# Reshaping a nanobody against a SnoaL-like protein

The surface covered by this nanobody combined hydrophobic side chains with polar and acidic loops. It belonged to a SnoaL-like domain-containing protein from Bernardetia. All structures and binding effects described here were predicted by computer rather than measured in a laboratory.

Target sequence: MEESEKKSITDFSLLHKNKEQTIQKRIELLYNSMSFSEGVEPNWSSFYDCFTSSAQFINANLDAPMCLDVHTFAQVLQNQIKEHSIPQLFTQEVSHRTQIFGKIAQRFSVFANKIELDGEPTTQGINSIQLICAKGNWLIQSISWYNERTDDKIPTMFL

Starting nanobody: QVQLQESGGGLVQAGGSLRLSCAASGRTDDIKIMGWFRKAPGKEREFVAAIFLDRDSAYYADSVKGRFAFSRDNAKNTVYLQMNSLKPEDTAVYYCVAYMLRPDLDGFSILTFYWGQGTQVTVSS

Predicted complex (target, then binder):
Amino acid sequence: MEESEKKSITDFSLLHKNKEQTIQKRIELLYNSMSFSEGVEPNWSSFYDCFTSSAQFINANLDAPMCLDVHTFAQVLQNQIKEHSIPQLFTQEVSHRTQIFGKIAQRFSVFANKIELDGEPTTQGINSIQLICAKGNWLIQSISWYNERTDDKIPTMFL
Amino acid sequence: QVQLQESGGGLVQAGGSLRLSCAASGRTDDIKIMGWFRKAPGKEREFVAAIFLDRDSAYYADSVKGRFAFSRDNAKNTVYLQMNSLKPEDTAVYYCVAYMLRPDLDGFSILTFYWGQGTQVTVSS
């Protein structure tokens, strides 16, 4: 392999790794911004920064899936936190499968919610996340989500 | 529609013990987790302990590990918090909580917490 050709292969590997790391940081910001504790609301400003201006959430748990814009999703979530006086909840990514090509990516992200950081998950589910790279920034264009149910367990191959 | 009835609070000397109880009534079949939070003056509510009812798994805040112990009576939907080696720092109103998972109602991962009225624990030095 010529030195020029070897350098080109190395450059592709670094570019892909940089995209993976950037996407990883984006998803960490998403989940961290939704997490909250007593006296500290979710960081909605950071949450909105994760998304394109036209981004949508698709609630796949309903008999007829419902599409929500990002602002409406955040309002519904905040209202539930306030209405039920929820003191804290921590959202973490358990595992993922990420595919990247050029300026698009998809991430099948297994999430867990916890009442206590070192405890077991109270709820789990999967976010099917579509990302677009715009001006060097990986932004979320859509999230379709589905919660684990007693009759619909997350397959172990995804964990 | 879950109601939580707390009891067992009171005044105790440092190093003493108390046992809190919390009985759940109403629509209790869907309760997945029961637990305790506490609120001390000038502080935010903080997690104390919780138990997952479907697997008898209990978790404790670091500040109470080894001193507090969870137990339950499945027949009565009642949980107990045995509090030993109490310190003045444990002085707080202790709230029972019950957590239900209802993802099929609205699909969001944050669901209903039910709160008890609270019971005062005062640890004097």
């Amino acid at each position: 392999m010529e030195e020029s050709e070897k350098k080109s292969i190395t450059d592709f590997s670094l570019l892909h790794k940089n995209k993976e790391q950037t996407i990883q940081k984006r998803i960490e910001l998403l989940y961290n911004s939704m997490s909250f504790s007593e006296g500290v609301e979710p960081n909605w400003s950071s949450f909105y920064d994760c998304f394109t201006s036209s981004a949508q959430f698709i609630n796949a748990n309903l008999d007829a899936p419902m599409c929500l814009d990002v602002h409406t999703f955040a309002q519904v979530l905040q209202n539930q936190i306030k209405e039920h006086s929820i003191p804290q909840l921590f959202t973490q990514e358990v595992s993922h499968r990420t595919q990247i090509f050029g300026k698009i990516a998809q991430r099948f992200s297994v999430f867990a919610n916890k009442i206590e950081l070192d405890g077991e998950p109270t709820t789990q589910g999967i976010n099917s996340i579509q990302l677009i790279c715009a001006k060097g920034n990986w932004l979320i264009q859509s999230i379709s989500w589905y919660n684990e149910r007693t009759d619909d367990k997350i397959p172990t191959m995804f964990l | 529609q879950v109601q939580l009835q707390e009891s067992g609070g009171g005044l105790v000397q440092a190093g003493g013990s108390l046992r809190l109880s919390c009985a759940a009534s109403g629509r209790t079949d869907d309760i997945k987790i029961m637990g305790w939070f506490r609120k001390a003056p000038g502080k935010e509510r903080e997690f104390v302990a919780a138990i997952f009812l479907d697997r008898d798994s209990a978790y404790y805040a670091d500040s109470v590990k080894g001193r507090f112990a969870f137990s339950r009576d499945n027949a009565k939907n009642t949980v107990y918090l045995q509090m030993n080696s109490l310190k003045p720092e444990d002085t707080a109103v202790y709230y029972c909580v019950a957590y239900m998972l209802r993802p099929d109602l609205d699909g969001f991962s944050i669901l209903t917490f039910y709160w008890g009225q609270g019971t005062q624990v005062t640890v004097s030095s």

Residues are numbered sequentially along each chain, not by an antibody scheme. The binder's CDR3 lay across the target's Phe73, Leu77, Ile86 and Ile115, while CDR2 faced the loop bearing Glu120. Each step mutated the incumbent, the best design up to that point, and was compared with it.

## Step 1. S109G, I110L and F113R

These CDR3 mutations lowered predicted affinity and were dropped. The binder's Ile110 had rested against the target's Leu77 and Ile86, and its Phe113 against Ile86, Pro87 and Ile115. The variant could not be placed reliably, so its contacts were unknown. A charge beside those nonpolar residues may have been costly, as may the flexibility of glycine.

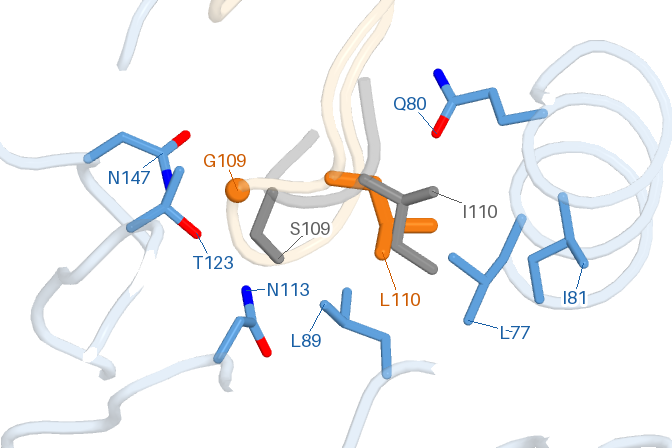
I110L and S109G near the target's Leu77, Gln80 and Thr123, with old side chains gray, new ones orange and target residues blue. Only one of the repeated predictions is pictured each time, with dashes for its possible hydrogen bonds; the text counts only contacts that most of the models share.

## Step 2. I110V

Predicted affinity was essentially unchanged by I110V, and the incumbent stayed. Valine, one carbon shorter, exchanged the target's Leu77 and Ile86 for Thr123. Those particular contacts therefore seemed replaceable.

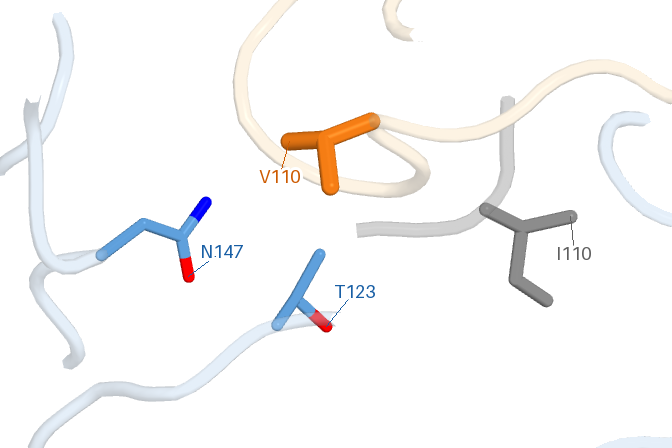
I110V beside the target's Thr123 and Asn147.

## Step 3. Y99R

With Y99R, the modelled interaction got weaker, and the mutation was discarded. The binder's Tyr99, in CDR3, had lain against the target's Ile115 and Thr122. No dependable arrangement emerged for the variant, but a flexible, charged arginine was plausibly a poor substitute for a ring on this largely nonpolar patch.

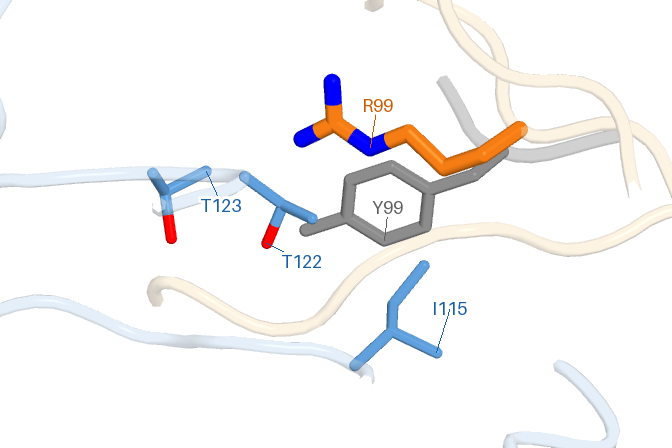
Y99R near the target's Ile115, Thr122 and Thr123.

## Step 4. S109L

S109L raised predicted affinity greatly and became part of the incumbent. The binder's Ser109 had only grazed the target's Thr123 and Asn147. Leucine instead nestled against Leu77, Gln80 and Ile86, and its backbone hydrogen-bonded to Gln80. The neighboring binder residue Phe108 also adjusted, leaving the target's Val76 and reaching Met34 and Phe111.

Because this mutation stood alone, the gain could be assigned to it. The likely reason was that an underused polar position now buried hydrophobic surface.

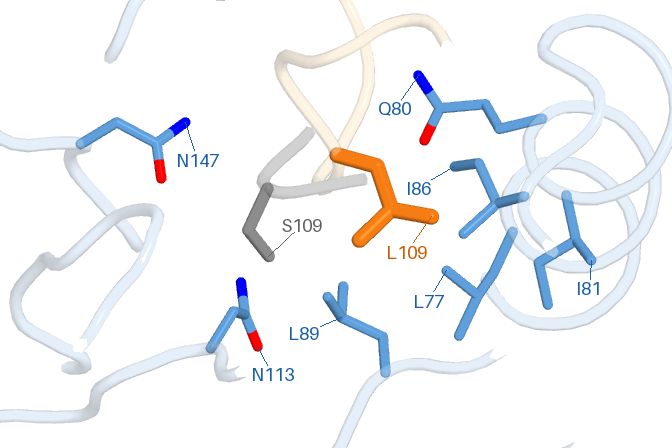
S109L among the target's Leu77, Gln80 and Ile86.

## Step 5. R55H, L111T and F113H

The modelled interaction became much weaker with this trio, which was rejected. In CDR2, the binder's Arg55 had formed a salt bridge with the target's Glu120. Its Leu111 and Phe113 had both contacted the target's Ile86. The new complex was too uncertain to interpret, though mostly neutral histidine would be a poor stand-in for arginine's charge, and threonine offers less nonpolar surface than leucine.

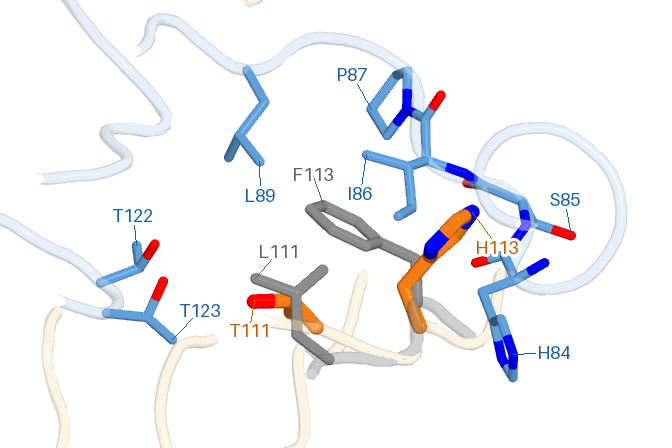
F113H and L111T near the target's His84, Ile86 and Pro87, with the variant laid onto the earlier pose.

## Step 6. I33S, F52N and F113A

Predicted affinity rose with these three mutations, and all were carried forward. Each gave up hydrophobic bulk. In CDR1, the binder's Ser33 lost isoleucine's contact with the target's Ile115 and merely brushed Thr122. In CDR2, Asn52 replaced a ring lying along the target's Glu120, Pro121 and Thr122 with a hydrogen bond to the Pro121 backbone. Ala113 kept only faint contact with the target's His84 and Ile86.

The binder also shifted, letting its framework Arg45 hydrogen-bond to the target's Ser85 and meet Pro87. Smaller side chains may have permitted a better seating, but no single mutation could be credited.

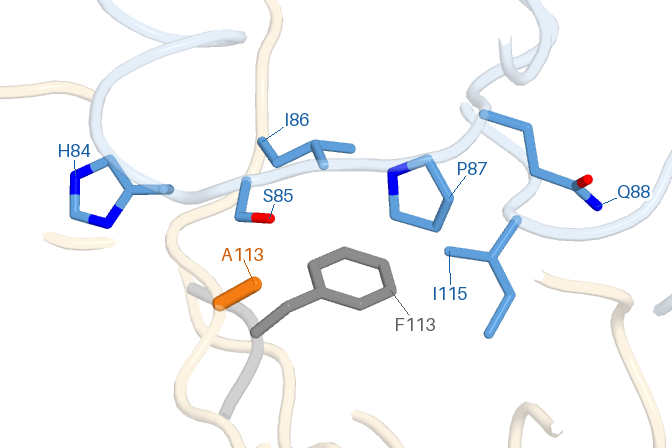
F113A beside the target's His84, Ile86 and Pro87.

## Step 7. K32S, D106L and F108M

This combination cut predicted affinity sharply and was not kept. The binder's Ser32, like the lysine before it, made little contact. Leu106 reached the target's Met66 and Val76, where aspartate had lacked a steady partner. Met108 retained the target's Val76 and added Trp145, but lost Met66, Leu68 and Gln80. The pose moved, and the binder's Arg45 left the target's Ser85 and Pro87, perhaps outweighing the new hydrophobic contacts.

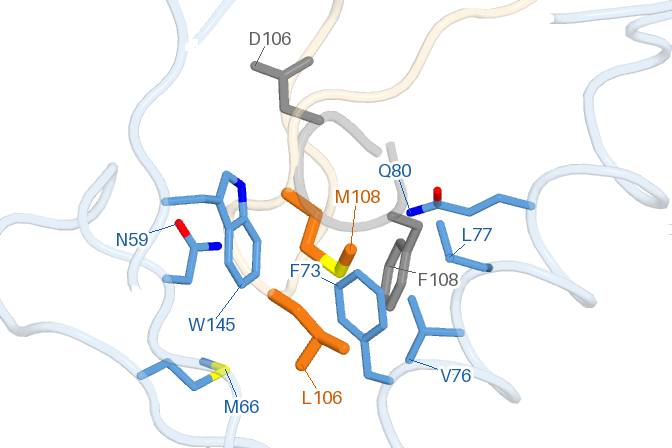
F108M and D106L near the target's Met66, Val76 and Trp145.

## Step 8. K32N, L101T and F108A

Together these mutations strengthened the modelled interaction, giving a new incumbent. The binder's Asn32 lay against the target's Thr122 and hydrogen-bonded to its backbone, which lysine had scarcely reached. Thr101 lost leucine's contact with the target's Asn147, and Ala108 surrendered the ring's hydrophobic contacts, only skimming Gln80 and His84.

Elsewhere, the binder's Asn52 and Ser57 closed onto the target's Glu120, and its Tyr99 onto Thr122. A closer fit along this stretch may explain the gain, although the three contributions were inseparable.

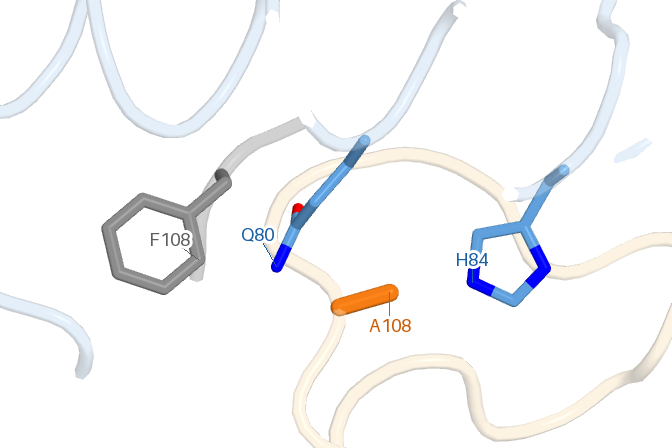
F108A beside the target's Gln80 and His84.

## Step 9. T101D, P103A and G107L

Predicted affinity fell steeply after these CDR3 mutations, so the incumbent remained. Locally they looked productive: the binder's Asp101 formed a salt bridge with the target's Arg149, Ala103 traded Thr123 for Asn59 and Asn61, and Leu107 met Met66 and Leu68. However, the backbone hydrogen bond from the binder's Gly107 to the target's Gln80 disappeared, as did the hold of its Asn32 on the target's Thr122. Replacing both a proline and a glycine may have reshaped the loop unfavorably.

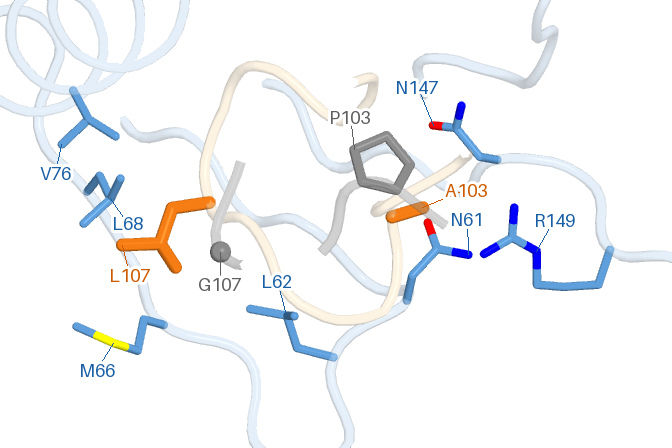
G107L and P103A near the target's Asn61, Met66 and Leu68.

## Step 10. P103E, T112Q and A113Y

A much weaker modelled interaction followed these mutations, and none was retained. The binder's Glu103 and Gln112 found no stable partners, whereas proline had contacted the target's Thr123 and threonine its His84. Tyr113 put a ring back against the target's Ile86 and Ile115, evidently without compensating. The binder's Asn32 and Gly107 again lost their hydrogen bonds.

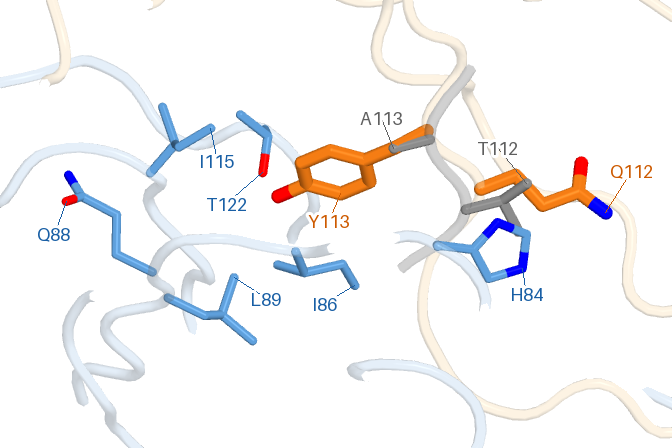
A113Y and T112Q near the target's His84, Ile86 and Ile115.

## Step 11. S57Y, Y99W and I110G

These mutations caused a large drop in predicted affinity and were discarded. The binder's Tyr57 still touched the target's Glu120 but lacked serine's hydrogen bond. Trp99 kept the target's Ile115 and lost Thr122, while Gly110 had no side chain to offer Leu77. A salt bridge between the binder's Asp54 and the target's Lys153 also vanished. Any of these losses could have contributed.

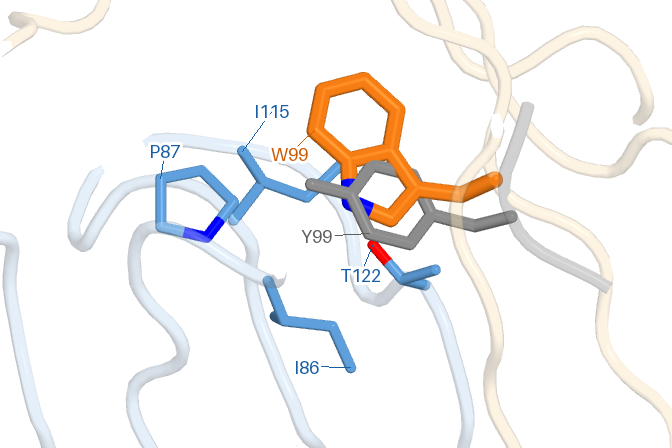
Y99W near the target's Ile115 and Thr122.

## Step 12. Y59G

Y59G weakened the modelled interaction, leaving the incumbent in place. The binder's Tyr59, in CDR2, had spanned the target's Glu116, Gly119 and Glu120; glycine only just reached Glu116. The binder moved, and its Arg45 lost its hydrogen bonds to the target's Ser85. The tyrosine thus appeared to steady the whole pose.

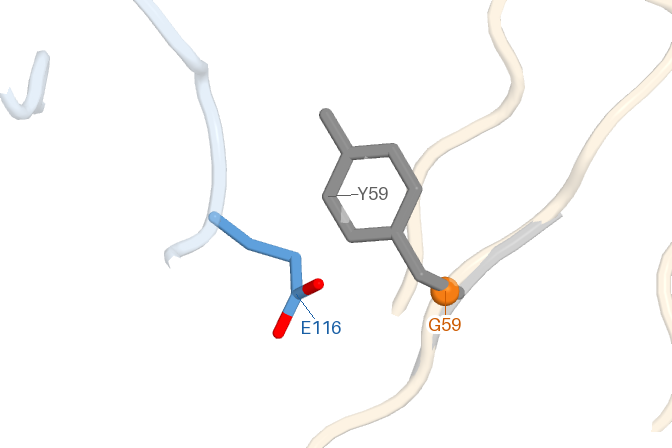
Y59G beside the target's Glu116.

## Step 13. D54G, Y59F and M100L

Predicted affinity fell far below the incumbent's with this set, which was dropped. The binder's Phe59 preserved tyrosine's contacts, and Leu100 was as peripheral as methionine. Gly54, however, forfeited the salt bridge to the target's Lys153, and the binder's Asn52 and Ser57 withdrew from the target's Glu120. That made D54G the likeliest cause, though it was never tested alone.

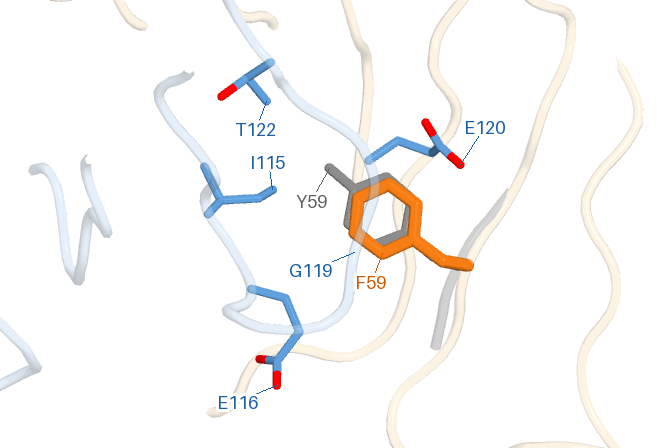
Y59F near the target's Glu116, Gly119 and Glu120.

## Step 14. R55G

On its own, R55G lowered predicted affinity and was rejected. Glycine removed the salt bridge to the target's Glu120, and the binder's Asn52 and Ser57 also loosened from that glutamate. Arginine probably both complemented the charge and helped hold CDR2 in position.

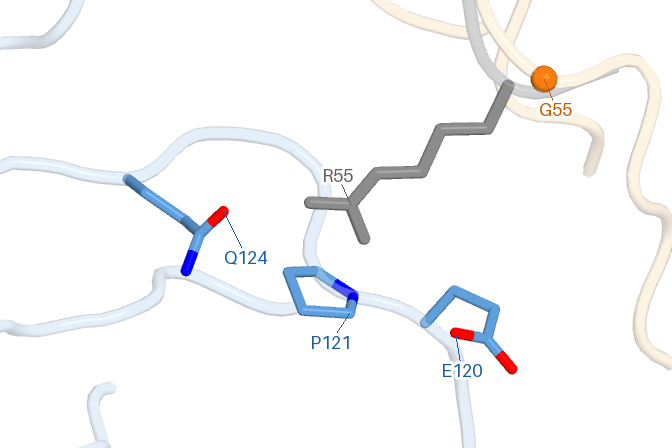
R55G near the target's Glu120 and Pro121.

## Step 15. N32K, R55P and A108S

The modelled interaction was weaker with these mutations, and they were not adopted. Restoring the binder's Lys32 removed the hydrogen bond to the target's Thr122, Pro55 could not pair with Glu120, and Ser108 made the same slight contacts as alanine. New hydrogen bonds to the target's His84 apparently failed to offset these losses and the departure of the binder's Arg45 from the target's Ser85.

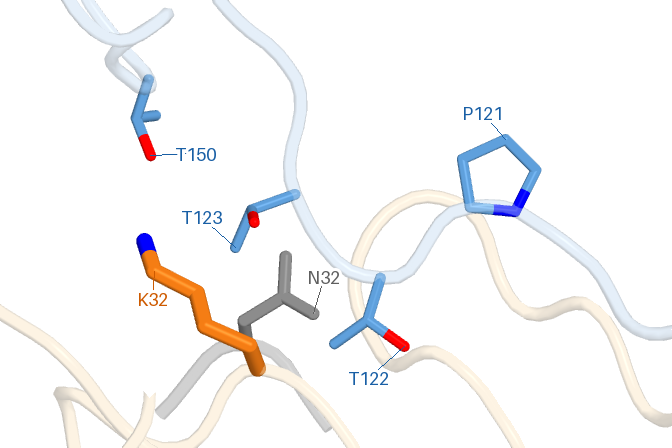
N32K near the target's Thr122, Thr123 and Thr150.

## What the target favored

The best design came from step 8 and carried K32N, I33S, F52N, L101T, F108A, S109L and F113A. Its interface was modelled with confidence, and its predicted affinity far exceeded that of the starting nanobody.

Final nanobody: QVQLQESGGGLVQAGGSLRLSCAASGRTDDINSMGWFRKAPGKEREFVAAINLDRDSAYYADSVKGRFAFSRDNAKNTVYLQMNSLKPEDTAVYYCVAYMTRPDLDGALILTAYWGQGTQVTVSS

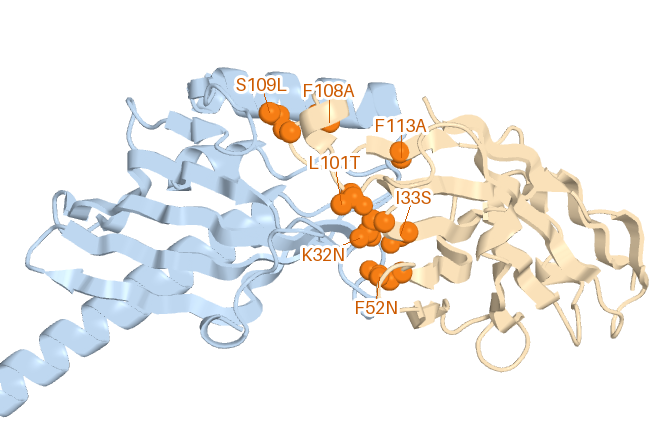
The final complex, with the target pale blue, the binder pale orange and side chains differing from the start as orange spheres.

The predictions favored, most clearly, a hydrophobic leucine at binder position 109. In the final complex it lay against the target's Leu68, Phe73, Val76, Leu77 and Trp145, largely the patch first occupied by the binder's Phe108. Nearby, the binder's Ile110 and Leu111 covered the target's Leu77 and Ile86, and small residues at binder positions 108 and 113 were compatible with the best fit.

Around the target's Glu120, the predictions favored a positive charge at binder position 55, small hydrogen-bonding side chains at 52 and 57, and a ring at 59. The binder's Tyr99 and Asn32 suited the target's Ile115 and Thr122, its Asp54 paired with Lys153, and its framework Arg45 engaged Glu38 and Ser85.

The predictions disfavored arginine at binder position 99 and glycine at 55 or 59. Less certainly, since the evidence came from combined mutations, they argued against replacing the binder's Asp54, Pro103 or Gly107, or adding bulk at the expense of existing hydrogen bonds.